User: The target is a response regulatory domain-containing protein from an unclassified Oleiphilus: MNILFVDDDRLIINAIQRNLRDTSWSIDSALSGPEALIKIEQGHYDVIVTDMSMPAMKGDRLLKEVRALDPSITRVILSGYADQSLQLDDAELAHRWLDKPCDAAYLAEVLQEIESERRLL

The starting design is a 71-residue minibinder: SLLDLVKQPIYREGMTDEEFEEAVRRAKKIMKRMPDPEKYQRQLDLAERTGKDAFILLQIIKMMEQEIANQ

A model of the two together, with the target as the first chain:
């Protein structure tokens, strides 16, 4: 499964890539929404996991663009308490809405569920 | 290969010990500036005690920085 992680904090990206290093997943990263969109246009991803709170292009705007470009990509968003109203406004924006802070084991469980769901299709 | 295993750094939940200690120092400094430092104290104490929650620790730091920036 090809996963794109999007977060503007390089240390967060490094931490999650290292935590998931022993999986069968191909884990790529982007430090911004625009970088993520470029990578999606140039490659193939099954899942995008984005932080909500990023400078310039927030995660909700990023996922709107991803949905428009390739709706087959499973969309996952990591959001804080203050962002709960966005889920009510557009529940279909993300397939999975995860609360921050989120440990790596729980994120891995969600990704495993997504992988299992995609294989059934 | 065995050679590849010997060359890989040992990480504490995705960071080196030095990176983790730096992150803890940074978190404590940010906590002093928070309007409600108790909000994250329990999770920060747990991350520091175990040394295994680098992904959580870095998320907490980012969340605190964003709260300060939004004041």
């Amino acid at each position: 499964m090809n996963i794109l992680f999007v977060d503007d904090d390089r240390l967060i990206i490094n931490a999650i890539q290292r935590n998931l290093r022993d999986t069968s997943w191909s884990i790529d990263s982007a430090l911004s929404g625009p970088e993520a969109l470029i990578k999606i246009e140039q490659g193939h991803y099954d899942v995008i996991v984005t932080d909500m709170s990023m400078p310039a292009m927030k995660g909700d705007r990023l996922l709107k663009e991803v949905r428009a470009l390739d709706p087959s990509i499973t969309r996952v968003i990591l959001s804080g308490y203050a962002d709960q109203s966005l889920q009510l406004d557009d529940a279909e924006l993300a397939h999975r809405w995860l609360d921050k802070p989120c440990d790596a084991a729980y994120l891995a469980e969600v990704l495993q569920e997504i992988e299992s769901e995609r294989r059934l299709l | 290969s065995l050679l590849d295993l010997v060359k890989q750094p040992i990480y504490r939940e995705g960071m080196t010990d030095e990176e983790f200690e730096e992150a803890v120092r940074r978190a404590k400094k940010i906590m002093k500036r928070m309007p409600d430092p108790e909000k994250y104290q329990r999770q920060l104490d747990l991350a520091e005690r175990t040394g295994k929650d680098a992904f959580i620790l870095l998320q907490i730091i980012k969340m605190m920085e964003q709260e300060i920036a939004n004041q």

Where does it sit?

Expert: All structures and binding effects here are computed, not measured. The binder's helix 4 lies across a hydrophobic patch around target Ile12, Ile16 and Leu107, where binder Phe55 packs. Binder Lys62 forms salt bridges with target Asp7, Asp8 and Asp51, Gln59 hydrogen-bonds to the target's Cys102 backbone, and Glu19, in helix 2, pairs with target Arg18.

User: What does Ala23→Val/Ile56→Ser do to the binder?

Expert: Predicted affinity rises sharply, making this the parent sequence. Val23, in helix 2, grazes target Leu11, which alanine did not. Ser56, in helix 4, still touches target Asp103, and a small polar side chain may suit that acid better than isoleucine. Neither change is tested alone.

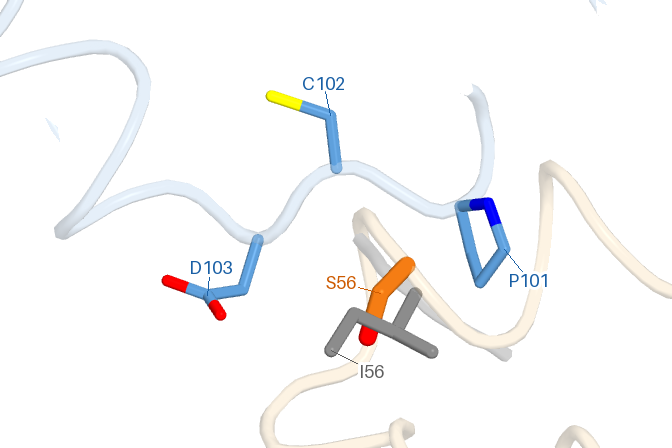
Ile56→Ser beside target Pro101, Cys102 and Asp103, with the old side chain gray, the new orange and target residues blue. Only one of the repeated predictions is pictured each time, with dashes for its possible hydrogen bonds; the text counts only contacts that most of the models share.

User: And Gln8→Tyr/Pro37→Gly/Ser56→Ile?

Expert: Predicted affinity is much lower. Positions 8 and 37 make no lasting target contact. Restored Ile56 meets target Pro101 and Asp103, while binder Gly14 loses its hydrogen bond to target Arg18. This fits a preference for serine, though glycine could also loosen helix 3.

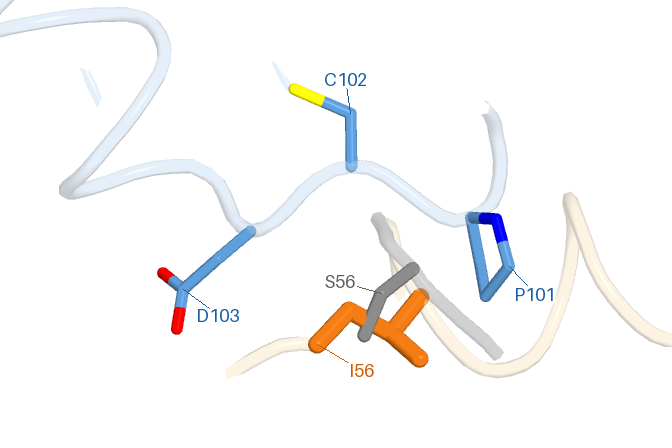
Ser56→Ile near target Pro101 and Asp103.

User: What about Glu22→Arg/Phe55→Tyr?

Expert: It comes out far behind in the prediction. In helix 2, Arg22 loses glutamate's contact with target Leu11, and binder Arg26 loses its salt bridge to target Asp9. Tyr55 keeps most of phenylalanine's contacts, but its hydroxyl may suit the hydrophobic patch poorly.

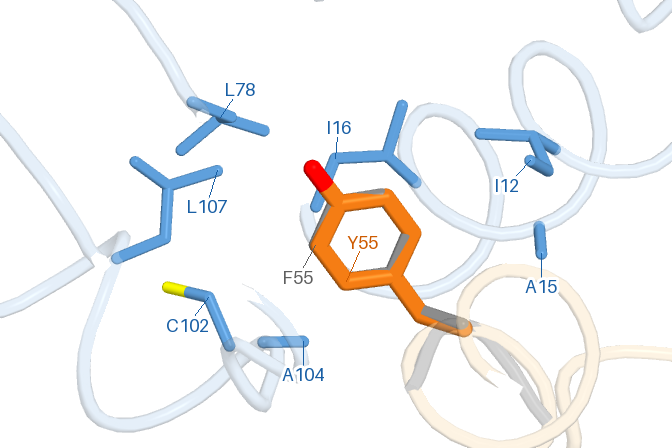
Phe55→Tyr among target Ile12, Ile16 and Leu107.

User: How does Ile10→Lys/Pro35→Lys fare?

Expert: Predicted affinity is higher, and this becomes the parent sequence. Neither loop position has a steady target contact before or after, so contacts do not explain the gain.

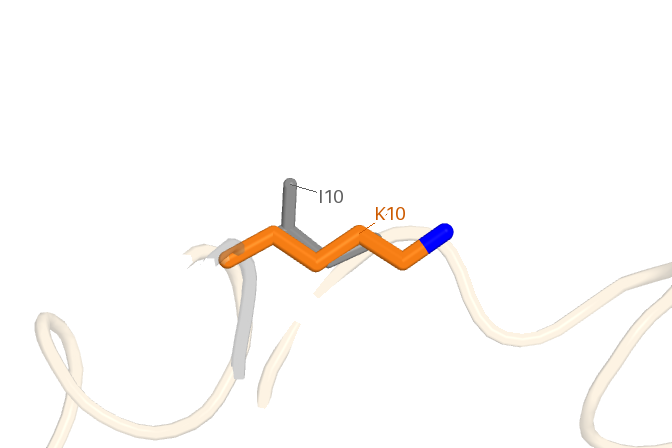
Ile10→Lys, with no target residue close enough to draw.

User: And Glu19→Leu/Phe55→Asn/Lys62→Arg?

Expert: It is far less likely to bind, by the model. Asn55 trades the aromatic packing for a hydrogen bond to target Asn19. Arg62 keeps only Asp8 of the target acids that lysine paired with, and Leu19 loses the polar links to target Asn14 and Arg18. Any of these could contribute.

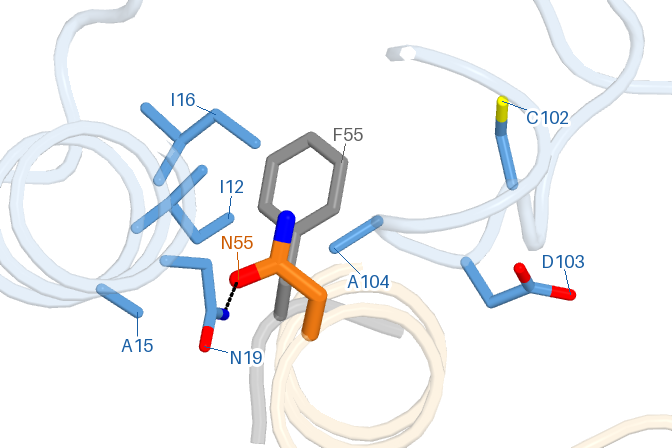
Phe55→Asn near target Ile12, Ile16 and Asn19.

User: What follows from Glu19→Arg/Met63→Ile?

Expert: Predicted affinity holds about steady, so the parent sequence stays. Arg19 touches target Leu11 and Asn14 without the salt bridge to Arg18, suggesting that bridge is dispensable. Ile63, in helix 4, rests against target Lys100 as methionine did.

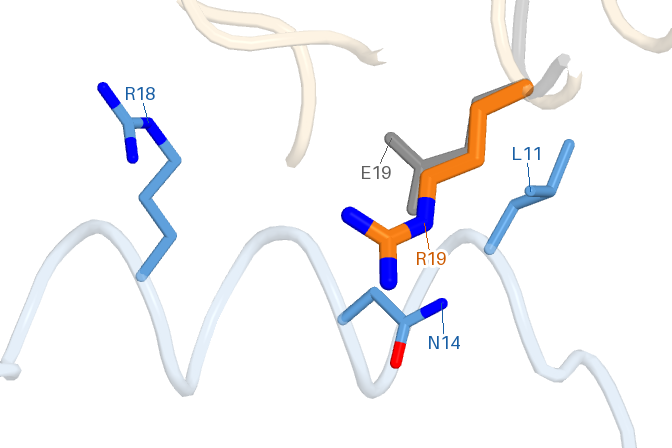
Glu19→Arg beside target Leu11, Asn14 and Arg18.

User: How about Val23→Tyr/Gln59→Phe?

Expert: Predicted affinity falls steeply. Tyr23, like valine, only brushes target Leu11. Phe59 reaches target Ile12 and Leu78 but cannot make glutamine's hydrogen bond to the target's Cys102 backbone, a loss the new packing may not repay.

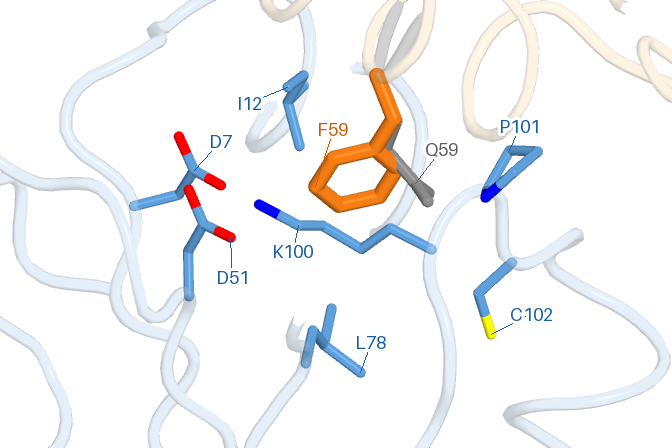
Gln59→Phe near target Ile12, Leu78 and Cys102.

User: And Phe55→Trp/Gln66→Leu?

Expert: The prediction is roughly level with the parent sequence. Trp55 occupies the same patch, leaving target Phe5 but reaching Ala15 and Leu78, so a larger ring seems to fit. Further along helix 4, either side chain at 66 scarcely meets target Ser53.

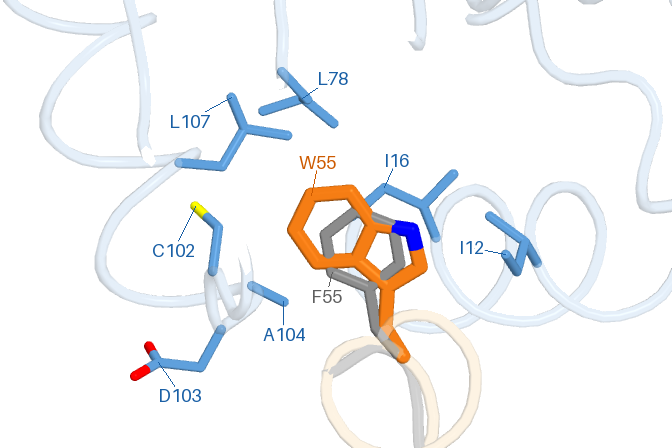
Phe55→Trp among target Ile12, Ile16 and Leu78.

User: What does Val23→Ile/Arg26→Asn do?

Expert: That design is markedly inferior by the score. Neutral, shorter Asn26 loses the salt bridge to target Asp9, Ile23 slips off target Leu11, and binder Glu19 loses its contacts too. Helix 2 appears to lose its hold.

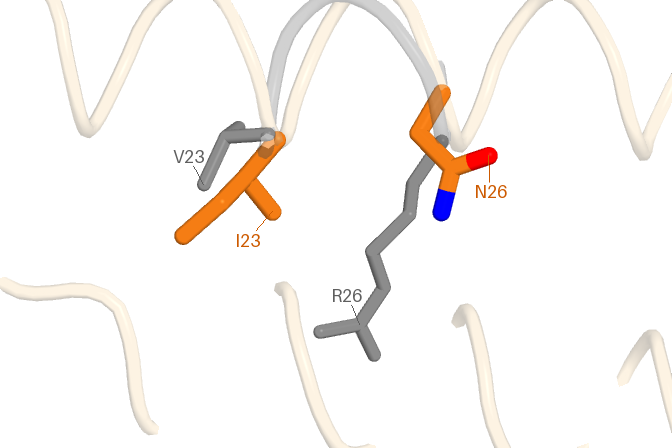
Arg26→Asn/Val23→Ile, with the old binder overlaid on the new pose and no target residue close enough to draw.

User: And Met15→Leu/Lys32→Glu?

Expert: Predicted affinity hardly moves. Loop position 15 only skims target Arg18 with either side chain, and the charge reversal at 32, in helix 2, involves no stable target contact.

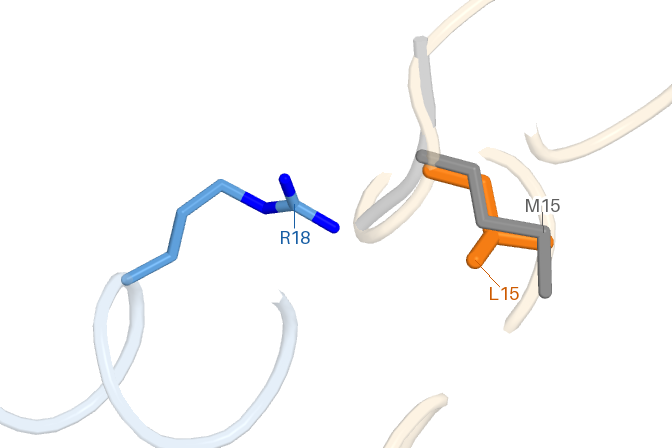
Met15→Leu beside target Arg18.

User: What happens with Arg26→Gly/Gln59→Asp?

Expert: Predicted affinity is far lower. Gly26 forfeits the bridge to target Asp9. Asp59 pairs with target Lys100, but loses the Cys102 hydrogen bond and sits near target Asp7, which may repel it.

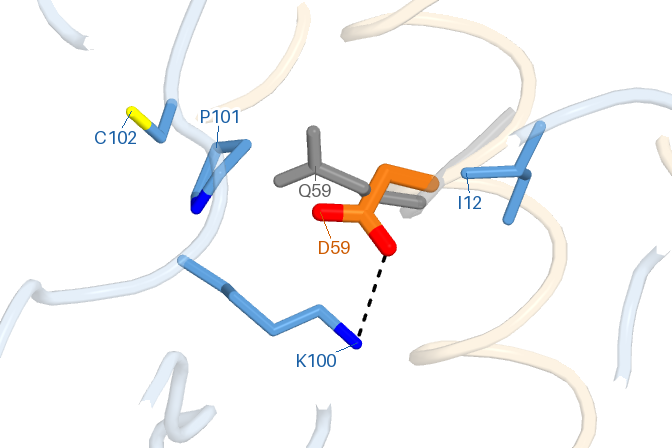
Gln59→Asp near target Lys100 and Cys102.

User: And Gln59→Asp/Lys62→Asn?

Expert: This lands far behind in the prediction. Here Asp59 keeps the hydrogen bond to target Cys102, but Asn62 exchanges lysine's salt bridges for a hydrogen bond to target Asp9. Removing a positive charge and adding a negative one probably suits this acidic region badly.

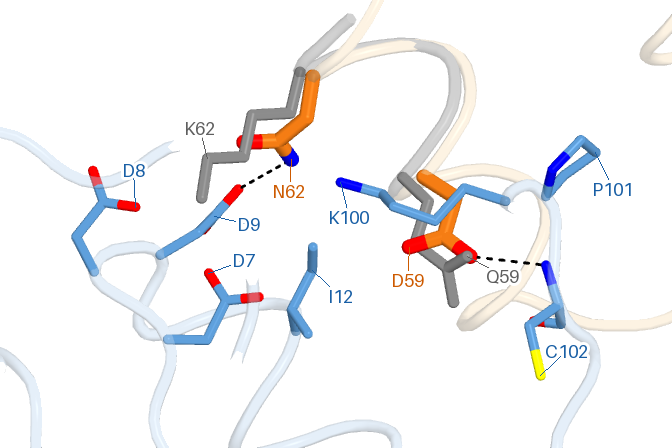
Lys62→Asn/Gln59→Asp near target Asp7, Asp8, Asp9 and Cys102.

User: How does Glu22→Ile/Val23→Ile compare?

Expert: Predicted affinity is about the same. Both isoleucines lie against target Leu11, while binder Glu19 leaves it. Since Ile23 is tolerated here, Arg26→Asn looks the likelier cause of the Val23→Ile/Arg26→Asn drop.

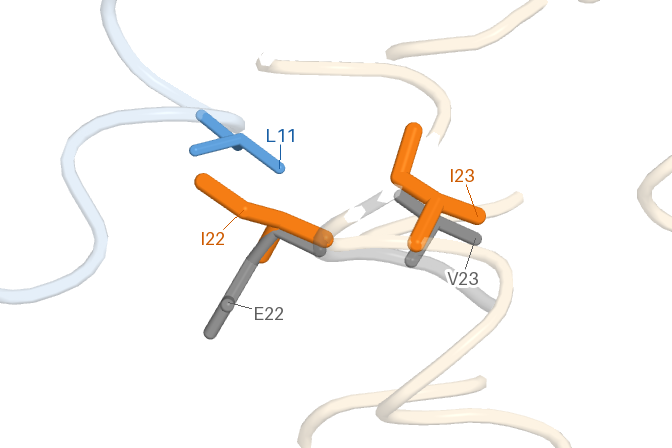
Glu22→Ile/Val23→Ile beside target Leu11.

User: What about Asp53→Tyr/Lys62→Met?

Expert: By the model, it is much less likely to bind. Met62 still touches target Ile12 but has no charge for the aspartates. Tyr53, in the loop before helix 4, meets target Asn19, escaping a like charge at target Asp103 but losing a hydrogen bond to the Ala104 backbone.

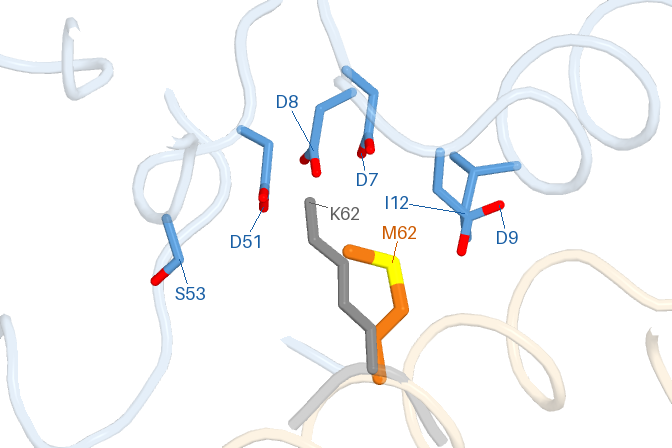
Lys62→Met near target Asp7, Asp8, Ile12 and Asp51.

User: And Pro9→Gly/Met15→Gln/Thr50→Lys?

Expert: It comes out ahead in the prediction and becomes the parent sequence. Lys50, in helix 3, lies against target Pro101, which threonine only grazed. Loop residue Gly9 stays clear of the target, and Gln15 still just brushes target Arg18. Lysine's longer reach may help, but is not isolated.

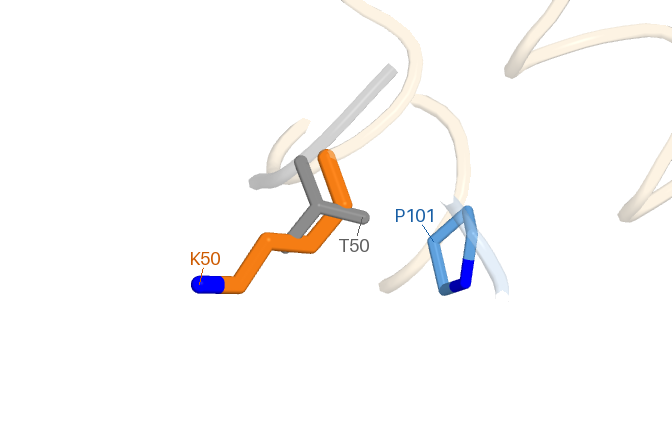
Thr50→Lys beside target Pro101.

User: What of Glu22→Met/Val23→Phe/Phe55→Tyr?

Expert: Predicted affinity falls a long way, and the pose shifts. Met22 loses target Leu11, Phe23 hardly reaches it, and binder Arg26 parts from target Asp9. Tyr55 again loses target Phe5, but so did the tolerated tryptophan, so that alone is unlikely to explain it.

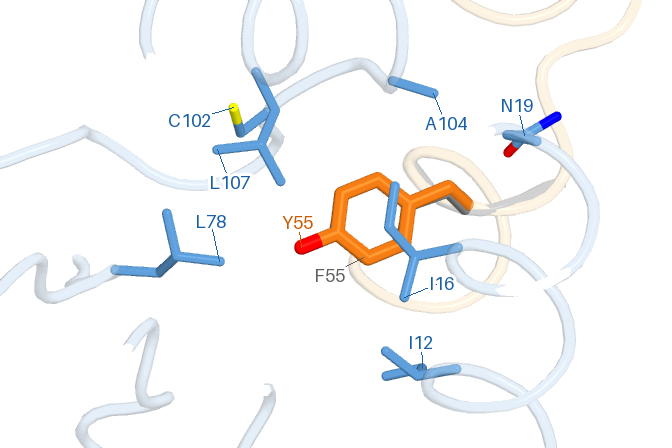
Phe55→Tyr near target Ile12, Ile16 and Asn19.

User: And Glu19→Asp/Arg26→Glu/Lys50→Tyr?

Expert: It is greatly inferior by the score. The binder shifts, and all the changed positions lose their target contacts: Asp19 with Leu11, Asn14 and Arg18, Glu26 with Asp9, and Tyr50 with Pro101. An acid at 26 may repel its former partner.

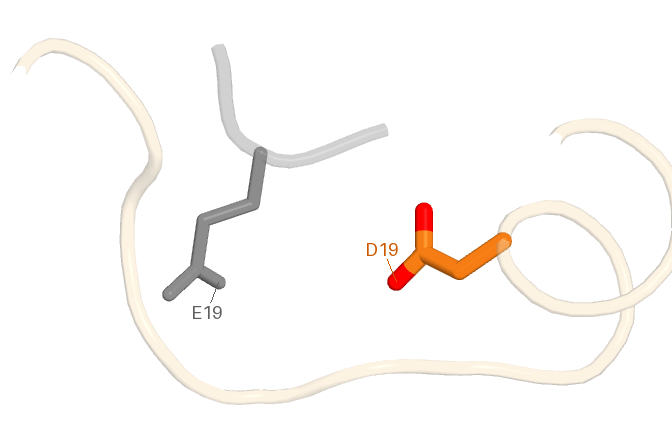
Glu19→Asp, with the old binder overlaid on the new pose and no target residue close enough to draw.

User: Which design is best overall?

Expert: The one combining Ala23→Val/Ile56→Ser, Ile10→Lys/Pro35→Lys and Pro9→Gly/Met15→Gln/Thr50→Lys. Its predicted affinity is far higher than the start's, and its interface is confidently modelled.

Its sequence is: SLLDLVKQGKYREGQTDEEFEEVVRRAKKIMKRMKDPEKYQRQLDLAERKGKDAFSLLQIIKMMEQEIANQ

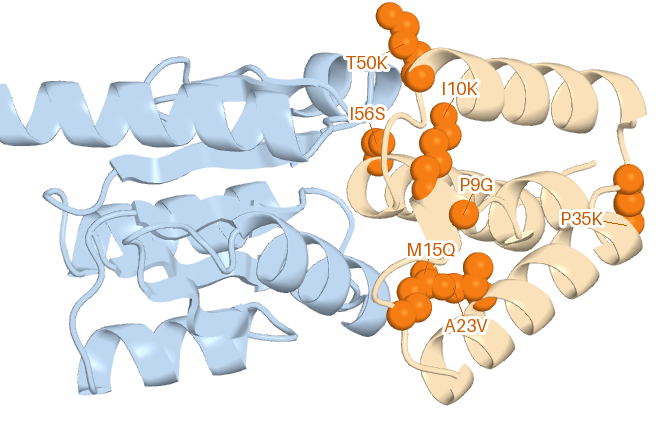
The final complex, target pale blue and binder pale orange, with side chains that differ from the start as orange spheres.

User: What does this target want from a binder?

Expert: The predictions favor phenylalanine or tryptophan at binder position 55, on the hydrophobic patch around target Ile12, Ile16 and Leu107. They favor positive charges facing the target's acids: Lys62 at Asp7, Asp8 and Asp51, and Arg26 at Asp9. Gln59 supplies a hydrogen bond to the target's Cys102 backbone. Small, polar Ser56 by target Asp103, Lys50 on target Pro101 and valine or isoleucine at 23 by target Leu11 also fit.

The designs that fare badly in the predictions suggest avoiding tyrosine or asparagine at 55, aromatics at 23, aspartate or phenylalanine at 59, and replacement of Arg26 or Lys62, where even arginine makes fewer salt bridges. Every change came with others, so these preferences remain inferences.